Researcher: The target is a phosphopantetheine attachment site from Chitinophaga, possibly one domain of a larger protein: MVIPETLESYLLSELRARLPVPQLFTDELIRLNLLYLFSQDDSASLQWVAFIESRFEISIPDHEVDYFFFSSLEHMAAVIIRHSPAVL

The starting design is a 92-residue minibinder: MSEEEELEEEIEELAEELLEALKGQRDWRREQLKAIREAAEEAKDEEGKRELRELVRNYWEMMKEFNDEIVEMMRELEEKGEELERVVERGR

Predicted structure:
């Protein structure tokens, strides 16, 4: 069975489409910590979470949308998976 | 060395430092979460549960310190990239 593109790769593609990502920020840097990208516009994090909840048809508890949710793509993906059995 | 070349070297050095800091944060996080999971499996009495709460609290405090440093380094990298763009636009 061919495994589709990982959730992290999908999220990274959407981040680049939706946020102003500096030219010098490689995919490797972004995967490891997203906080800077979301710090530039106060509304960006709210819009991103709304996109995620709509796209995956989930509701992420407010206490899990925190400083650490945006600290790595790995953690963000793990939160999505925990609340979305259908994504597995 | 030209202004452009000096700035490119500074950017390369900062990007390398940032990547190393990010990899260090990832490795440290993974080690701590493993230790927390093991402690949670062994926490049966109040002393064990107190030790678990201490590990979790220390993890959150240290992750916050890491993240504050990382965000600052990323800000510096973007600022230097913008400076390079201005230097290049001056036609040098």
């Amino acid at each position: 069975m061919v495994i589709p593109e990982t959730l992290e790769s999908y999220l990274l593609s959407e981040l680049r489409a939706r946020l102003p990502v500096p030219q010098l920020f490689t995919d490797e840097l972004i995967r490891l910590n997203l906080l800077y990208l979301f710090s530039q516009d106060d509304s960006a994090s709210l819009q991103w979470v709304a996109f995620i909840e709509s796209r995956f048809e989930i509701s992420i508890p407010d206490h899990e949308v925190d400083y650490f949710f945006f600290s790595s793509l790995e953690h963000m993906a793990a939160v999505i998976i925990r609340h979305s059995p259908a994504v597995l | 060395m030209s202004e452009e070349e000096e700035l490119e070297e500074e950017i390369e050095e900062l990007a390398e430092e940032l990547l190393e800091a990010l990899k260090g944060q990832r490795d440290w996080r993974r080690e701590q979460l493993k230790a927390i999971r093991e402690a949670a499996e062994e926490a049966k009495d109040e002393e064990g549960k107190r030790e678990l709460r201490e590990l979790v609290r220390n993890y959150w405090e240290m992750m916050k310190e890491f993240n504050d440093e990382i965000v600052e380094m990323m800000r510096e990298l973007e600022e230097k990239g913008e400076e390079l763009e201005r230097v290049v636009e001056r036609g040098r």

How does it sit?

Modeller: Two binder helices meet the target. On the first, Leu18, Leu19 and Leu22 gather around target Leu29. On the second, Val71, Met74, Arg75 and Glu78 surround target Tyr36. Binder Gln25 and Asn67, one from each helix, hydrogen-bond to target Asn33. All structures and outcomes here are computed rather than measured, so real binding may differ.

Researcher: Binder Tyr59, on the second helix, has no stable target contact. Would Tyr59Phe be worth keeping?

Modeller: Not especially; predicted binding barely changes. Phenylalanine makes no stable contact either, suggesting the hydroxyl matters little. Binder Arg29 and Leu33 now meet target Phe68, but the start remains the running best.

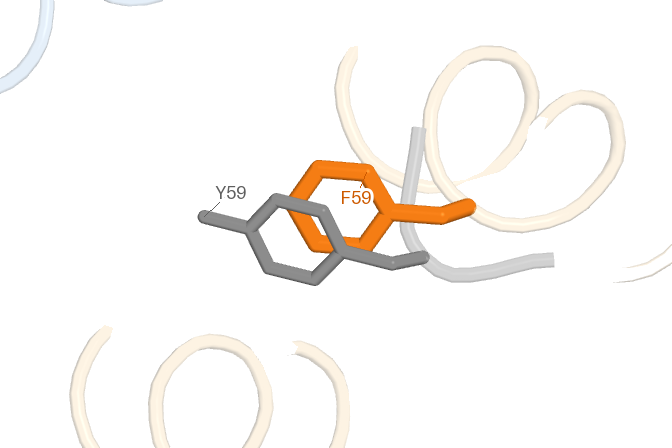
Tyr59Phe is shown with the old side chain gray and the new orange; target residues, otherwise blue, are too distant to appear. Dashes in these pictures mark polar contacts in a single prediction; only those that persist from model to model count as bonds in the text.

Researcher: Gly81, on the same helix, grazes target Leu24. Is Gly81Trp worse at binding than the running best?

Modeller: Yes, it is predicted to be far worse, with no reliable placement on the target. There is probably no room for a bulky indole where glycine sits.

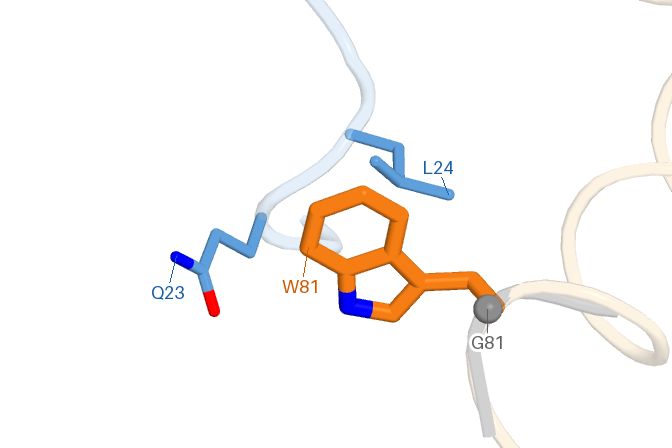
Gly81Trp is overlaid on the earlier pose beside target Gln23 and Leu24.

Researcher: Binder Ile11 touches target Leu24, and binder Leu22 touches target Leu29, Leu32 and Asn33. Binder Asn67, besides its hydrogen bond, rests against target Leu35 and Tyr67. Does combining Ile11Val, Leu22Ala and Asn67Arg make binding to the target worse?

Modeller: Yes, much worse in the prediction, and no dependable complex emerges. Trimming hydrophobic side chains and replacing a compact amide with a long, charged one could both hurt, but this step cannot separate them.

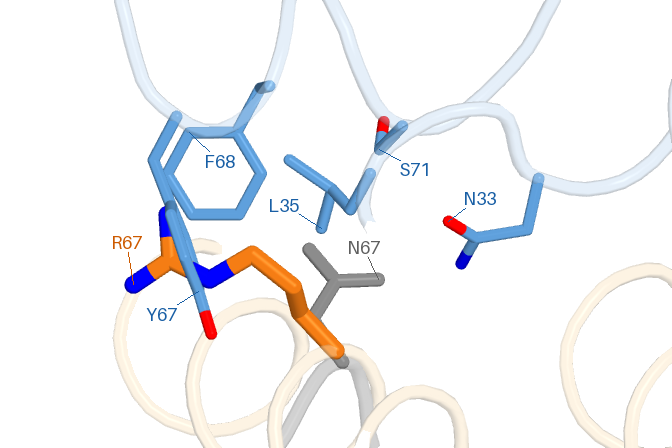
Asn67Arg is overlaid on the earlier pose among target Asn33, Leu35, Tyr67, Phe68 and Ser71.

Researcher: Binder Arg29 brushes target Ser72, binder Arg30 forms a salt bridge with target Glu74, and binder Ile70 lies against target Asn33. How do Arg29Ser, Arg30Lys and Ile70Thr together change affinity?

Modeller: They are predicted to lower it sharply, leaving the binder's position uncertain. A disturbed salt bridge or less cover over target Asn33 might contribute.

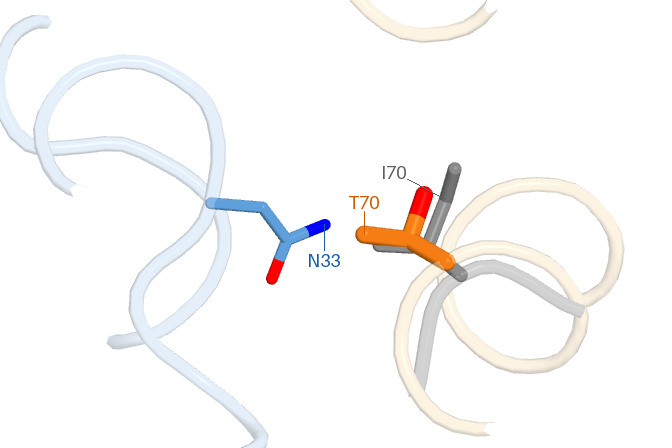
Ile70Thr is overlaid on the earlier pose beside target Asn33.

Researcher: Binder Arg26 touches target Leu32, and binder Glu85 skims target Gln23. Binder Glu78 contacts target Pro22 and Tyr36, hydrogen-bonding to that tyrosine and target Gln40. Should I expect Arg26Met, Glu78Leu and Glu85His to leave binding intact?

Modeller: Expect a large change for the worse, with no convincing modelled arrangement. Leucine cannot make the glutamate's hydrogen bonds, a plausible cause, though the other changes may share responsibility.

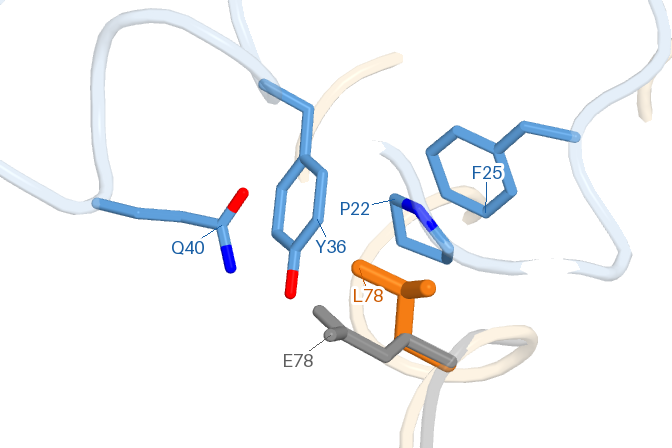
Glu78Leu is overlaid on the earlier pose with target Pro22, Phe25, Tyr36 and Gln40.

Researcher: Val88, near the binder's C-terminus, has no lasting target contact. Does Val88Ile compromise recognition?

Modeller: No, predicted recognition is essentially unaffected. Isoleucine also stays off the target, so its extra carbon presumably has nothing to add.

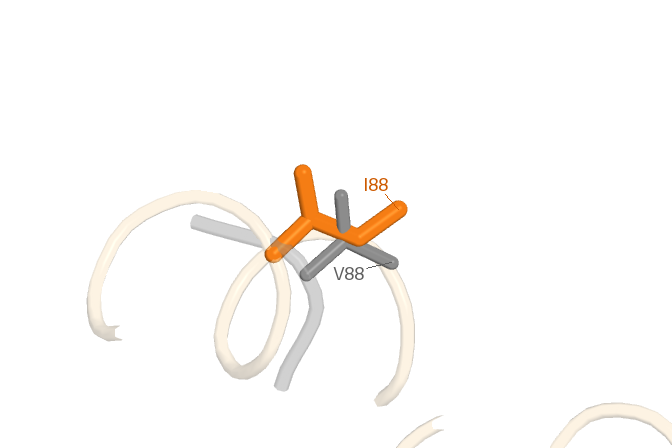
Val88Ile is shown with no target residue near enough to draw.

Researcher: On the first helix, Leu22 nestles against target Leu29, Leu32 and Asn33. Would Leu22Met be worth keeping?

Modeller: No, predicted binding declines with it. Methionine keeps both target leucines but loses target Asn33. Branched leucine probably fills this spot better than a flexible, unbranched chain.

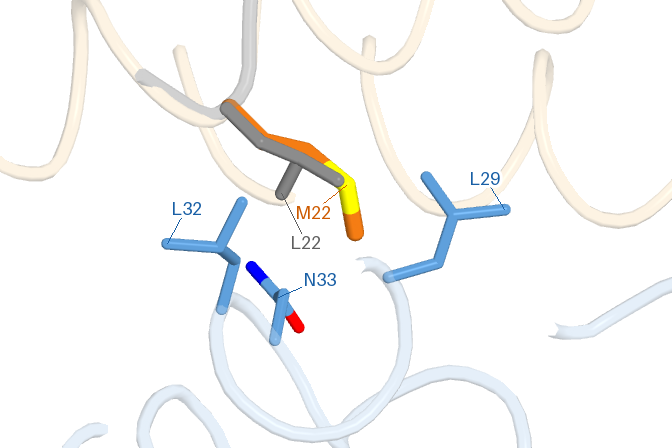
Leu22Met is shown with target Leu29, Leu32 and Asn33.

Researcher: On the second helix, Glu78 touches target Pro22 and hydrogen-bonds to target Tyr36 and Gln40. Is Glu78Asp worse at binding than the running best?

Modeller: No, it's predicted to be better, and becomes the running best. Aspartate gives up target Gln40, keeps target Pro22 and both the packing and hydrogen bond with target Tyr36, and adds target Phe25. The shorter acid may let the helix settle more snugly against this target loop.

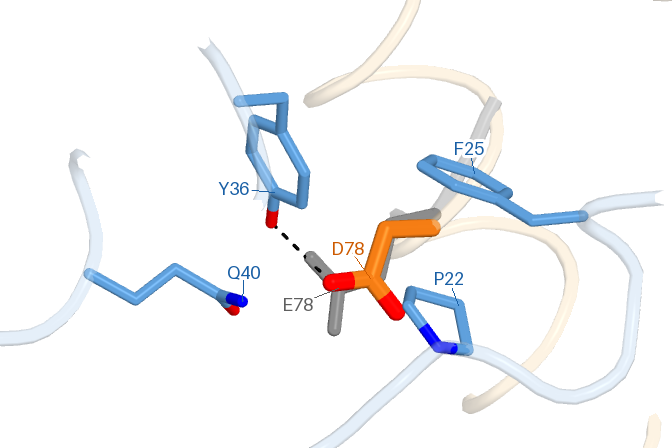
Glu78Asp is shown with target Pro22, Phe25, Tyr36 and Gln40.

Researcher: In that design, binder Tyr59 and Trp60 lean on target Phe68, while binder Met74 meets target Phe25, Leu29, Asn33 and Tyr36. Is a variant with Tyr59Phe, Trp60Thr and Met74Phe worse at binding the target?

Modeller: No, its computed binding is better, and all three join the running best. Binder Phe74 sits against target Phe25, Leu29 and Tyr36. Binder Phe59 only brushes target Phe68, binder Thr60 has no stable contact, and binder Leu77 loses target Leu24. A rigid ring in that largely aromatic patch may outweigh the losses, but no change can take sole credit.

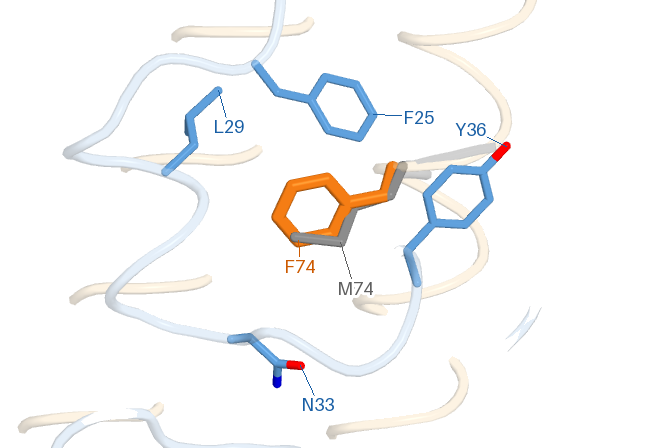
Met74Phe is shown with target Phe25, Leu29, Asn33 and Tyr36.

Researcher: Binder Asp45, in a loop, and Phe66, on the second helix, lack regular target contacts; binder Val71 touches target Leu35. How do Asp45Gly, Phe66Ile and Val71Leu change affinity?

Modeller: They leave predicted affinity about the same and are not carried forward. Binder Leu71 reaches target Tyr36 as well as Leu35, while the other two stay uninvolved. Valine may already supply enough hydrophobic surface.

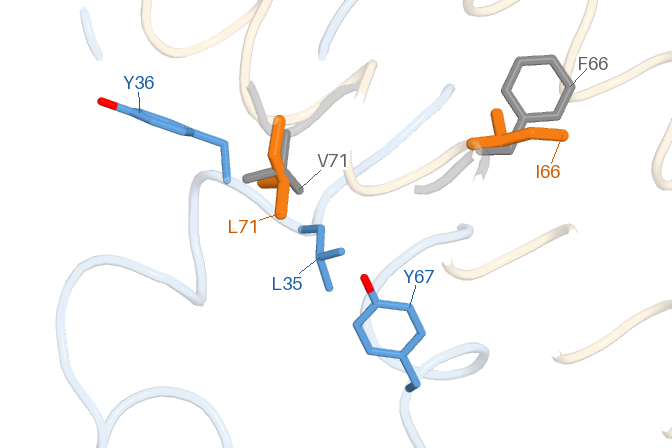
Val71Leu and Phe66Ile are shown with target Leu35, Tyr36 and Tyr67.

Researcher: Binder Glu47, early in the second helix, makes no consistent target contact. Should I expect Glu47Lys to leave binding intact, or change it?

Modeller: Expect it to stay intact. Lysine finds no partner either, so the charge reversal is probably too remote to matter. The running best stands.

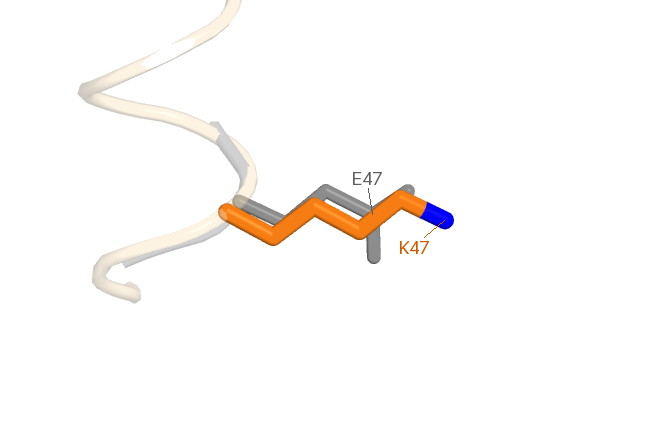
Glu47Lys is shown with no target residue within drawing range.

Researcher: On the first helix, Lys23 grazes target Glu28 and Leu32, and binder Leu33 grazes target Phe68. Binder Glu85 now has no stable contact. Do Lys23Leu, Leu33Phe and Glu85Asn compromise recognition?

Modeller: No, modelled recognition is about the same, and they are not kept. Binder Leu23 rests on target Leu32, binder Phe33 on target Phe68, and binder Asn85 skims target Gln23. Binder Arg29 gains a hydrogen bond to target Ser72, while binder Phe74 and Leu77 reach target Ile30 and Leu24, respectively. These added contacts don't explain the flat result.

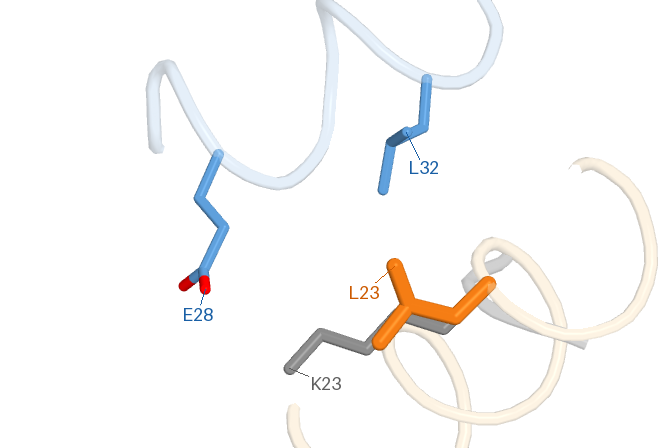
Lys23Leu is shown with target Glu28 and Leu32.

Researcher: Along the binder's second helix, Met63, Ile70 and Leu77 touch target Phe68, Asn33 and Phe25, respectively. Would Met63Leu, Ile70Gln and Leu77Gly be worth adopting together?

Modeller: No, predicted binding declines steeply, and the binder has no trustworthy placement. Glycine removes a hydrophobic side chain and can loosen a helix, while glutamine makes a nonpolar position polar. Any of the three could contribute.

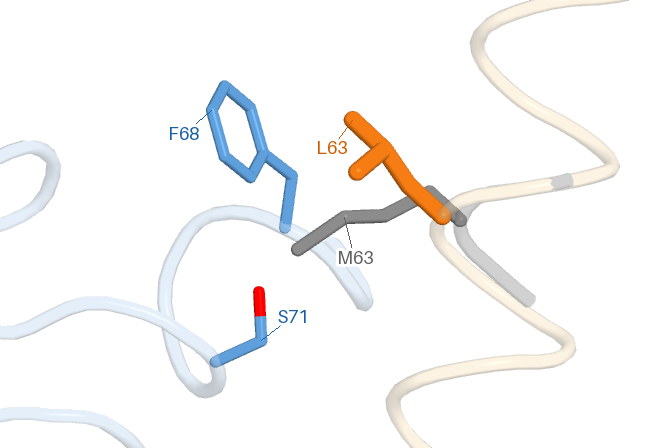
Met63Leu is overlaid on the earlier pose beside target Phe68 and Ser71.

Researcher: Binder Leu22 still contacts target Leu29, Leu32 and Asn33. Binder Leu33 and Asp68 lightly touch target Phe68 and Tyr67, respectively. Is the Leu22Ile, Leu33Met and Asp68Leu variant worse at binding than the running best?

Modeller: Yes, far worse as modelled. Binder Ile22 keeps target Leu32 and Asn33 but loses Leu29, and neither binder Met33 nor Leu68 holds a contact. Binder Val71 gains target Tyr36, but binder Gln25 loses its hydrogen bond to target Asn33. Isoleucine branches nearer the backbone, which may upset this fit, although its effect is not isolated.

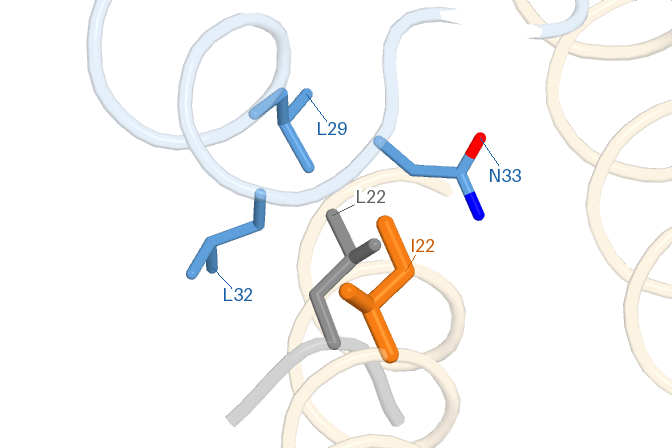
Leu22Ile is shown with target Leu29, Leu32 and Asn33.

Researcher: In the running best, binder Arg29 lies against target Phe68 and forms a salt bridge with target Glu74. Is Arg29Ser alone worse at binding the target?

Modeller: No, it is predicted to be equivalent, and arginine stays. Serine holds no contact, but binder Arg30, which also pairs with target Glu74, may suffice. This points to Arg30Lys, Ile70Thr or the combination as the cause of the earlier drop.

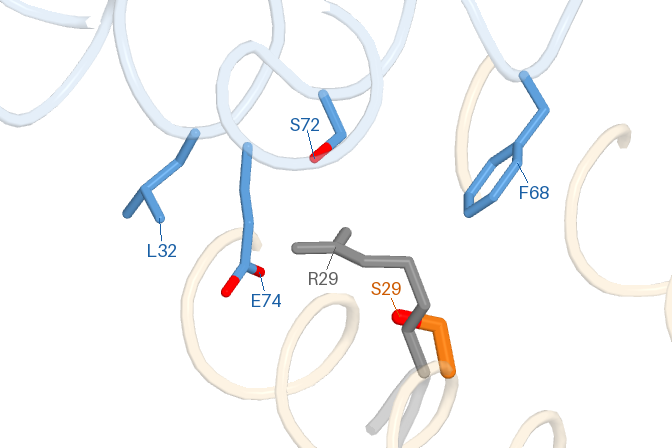
Arg29Ser is shown with target Leu32, Phe68, Ser72 and Glu74.

Researcher: Binder Lys64, on the second helix, rests against target Tyr67. How does Lys64Val change affinity?

Modeller: It probably leaves it unchanged, going by the prediction, so the running best stands. Valine touches the same tyrosine, suggesting that this contact uses lysine's carbon chain more than its charge.

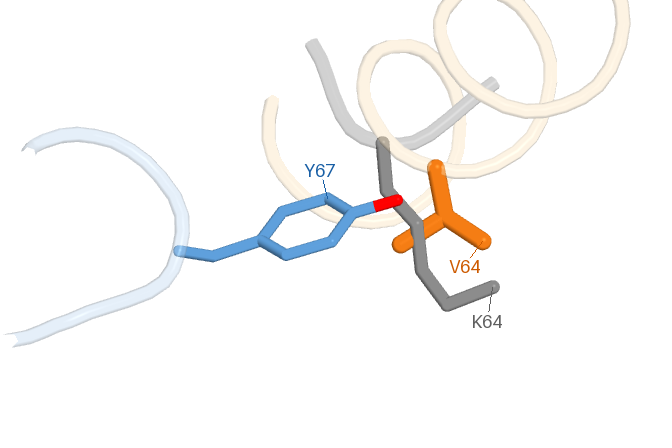
Lys64Val is shown with target Tyr67.

Researcher: Binder Leu19 touches target Glu28 and Leu29, binder Gln25 hydrogen-bonds to target Asn33, and binder Leu77 meets target Phe25. Should I expect Leu19Tyr, Gln25Thr and Leu77Met to preserve binding or change it?

Modeller: Expect it to become much worse; no well-defined complex is predicted. Tyrosine may crowd the interface, threonine may be too short for the hydrogen bond, and methionine may fit differently. Their shares are unknown.

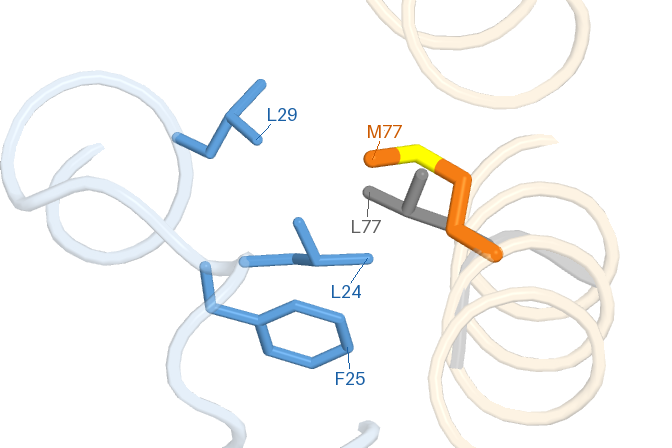
Leu77Met is overlaid on the earlier pose with target Leu24, Phe25 and Leu29.

Researcher: Binder Ala15 just reaches target Leu29, binder Phe74 meets target Phe25, Leu29 and Tyr36, and binder Arg75 lies against that tyrosine. Do Ala15Trp, Phe74Leu and Arg75Ser compromise recognition?

Modeller: Yes, predicted recognition is severely compromised, with no reliable bound arrangement. Tryptophan may overfill a tight space, while the two smaller replacements may strip packing from target Tyr36.

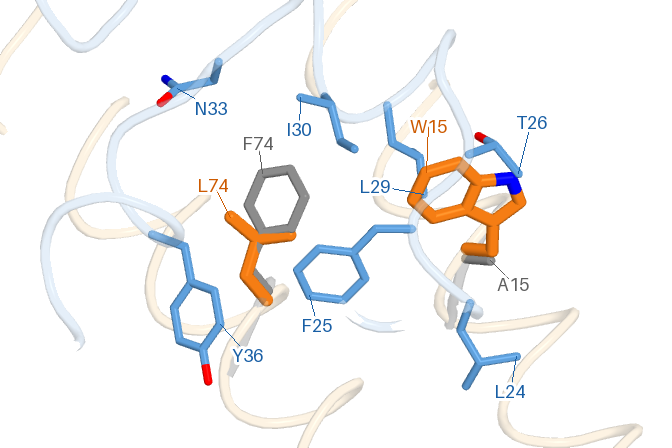
Phe74Leu and Ala15Trp are overlaid on the earlier pose among target residues including Leu24, Phe25, Leu29 and Tyr36.

Researcher: Which design is best overall?

Modeller: The one carrying Tyr59Phe, Trp60Thr, Met74Phe and Glu78Asp, predicted to bind far better than the start: MSEEEELEEEIEELAEELLEALKGQRDWRREQLKAIREAAEEAKDEEGKRELRELVRNFTEMMKEFNDEIVEMFRELDEKGEELERVVERGR

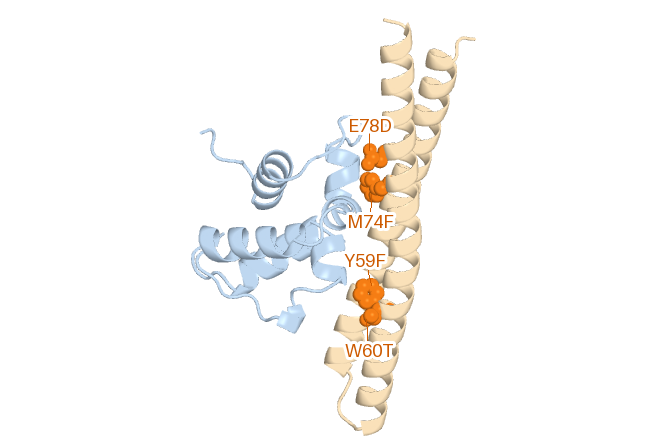
The final complex shows the target in pale blue, the binder in pale orange and side chains differing from the start as orange spheres.

Researcher: What does this target want from a binder?

Modeller: The predictions favor close hydrophobic packing around a few hydrogen bonds. The clearest preferences are leucine at binder position 22, against target Leu29, Leu32 and Asn33, and a short acid at binder position 78, hydrogen-bonded to target Tyr36.

With evidence only from grouped changes, they also favor an aromatic ring at binder position 74, amides at 25 and 67 for target Asn33, and aliphatic side chains at binder positions 19, 70 and 77. The best design retains binder Arg30 opposite target Glu74 and binder Arg75 against target Tyr36.

Binder positions 29, 47, 59, 64 and 88 tolerate the single changes tried. The predictions disfavor tryptophan at 81, methionine at 22, and most combinations that replace several interface residues at once. Extra contacts alone do not ensure better predicted binding.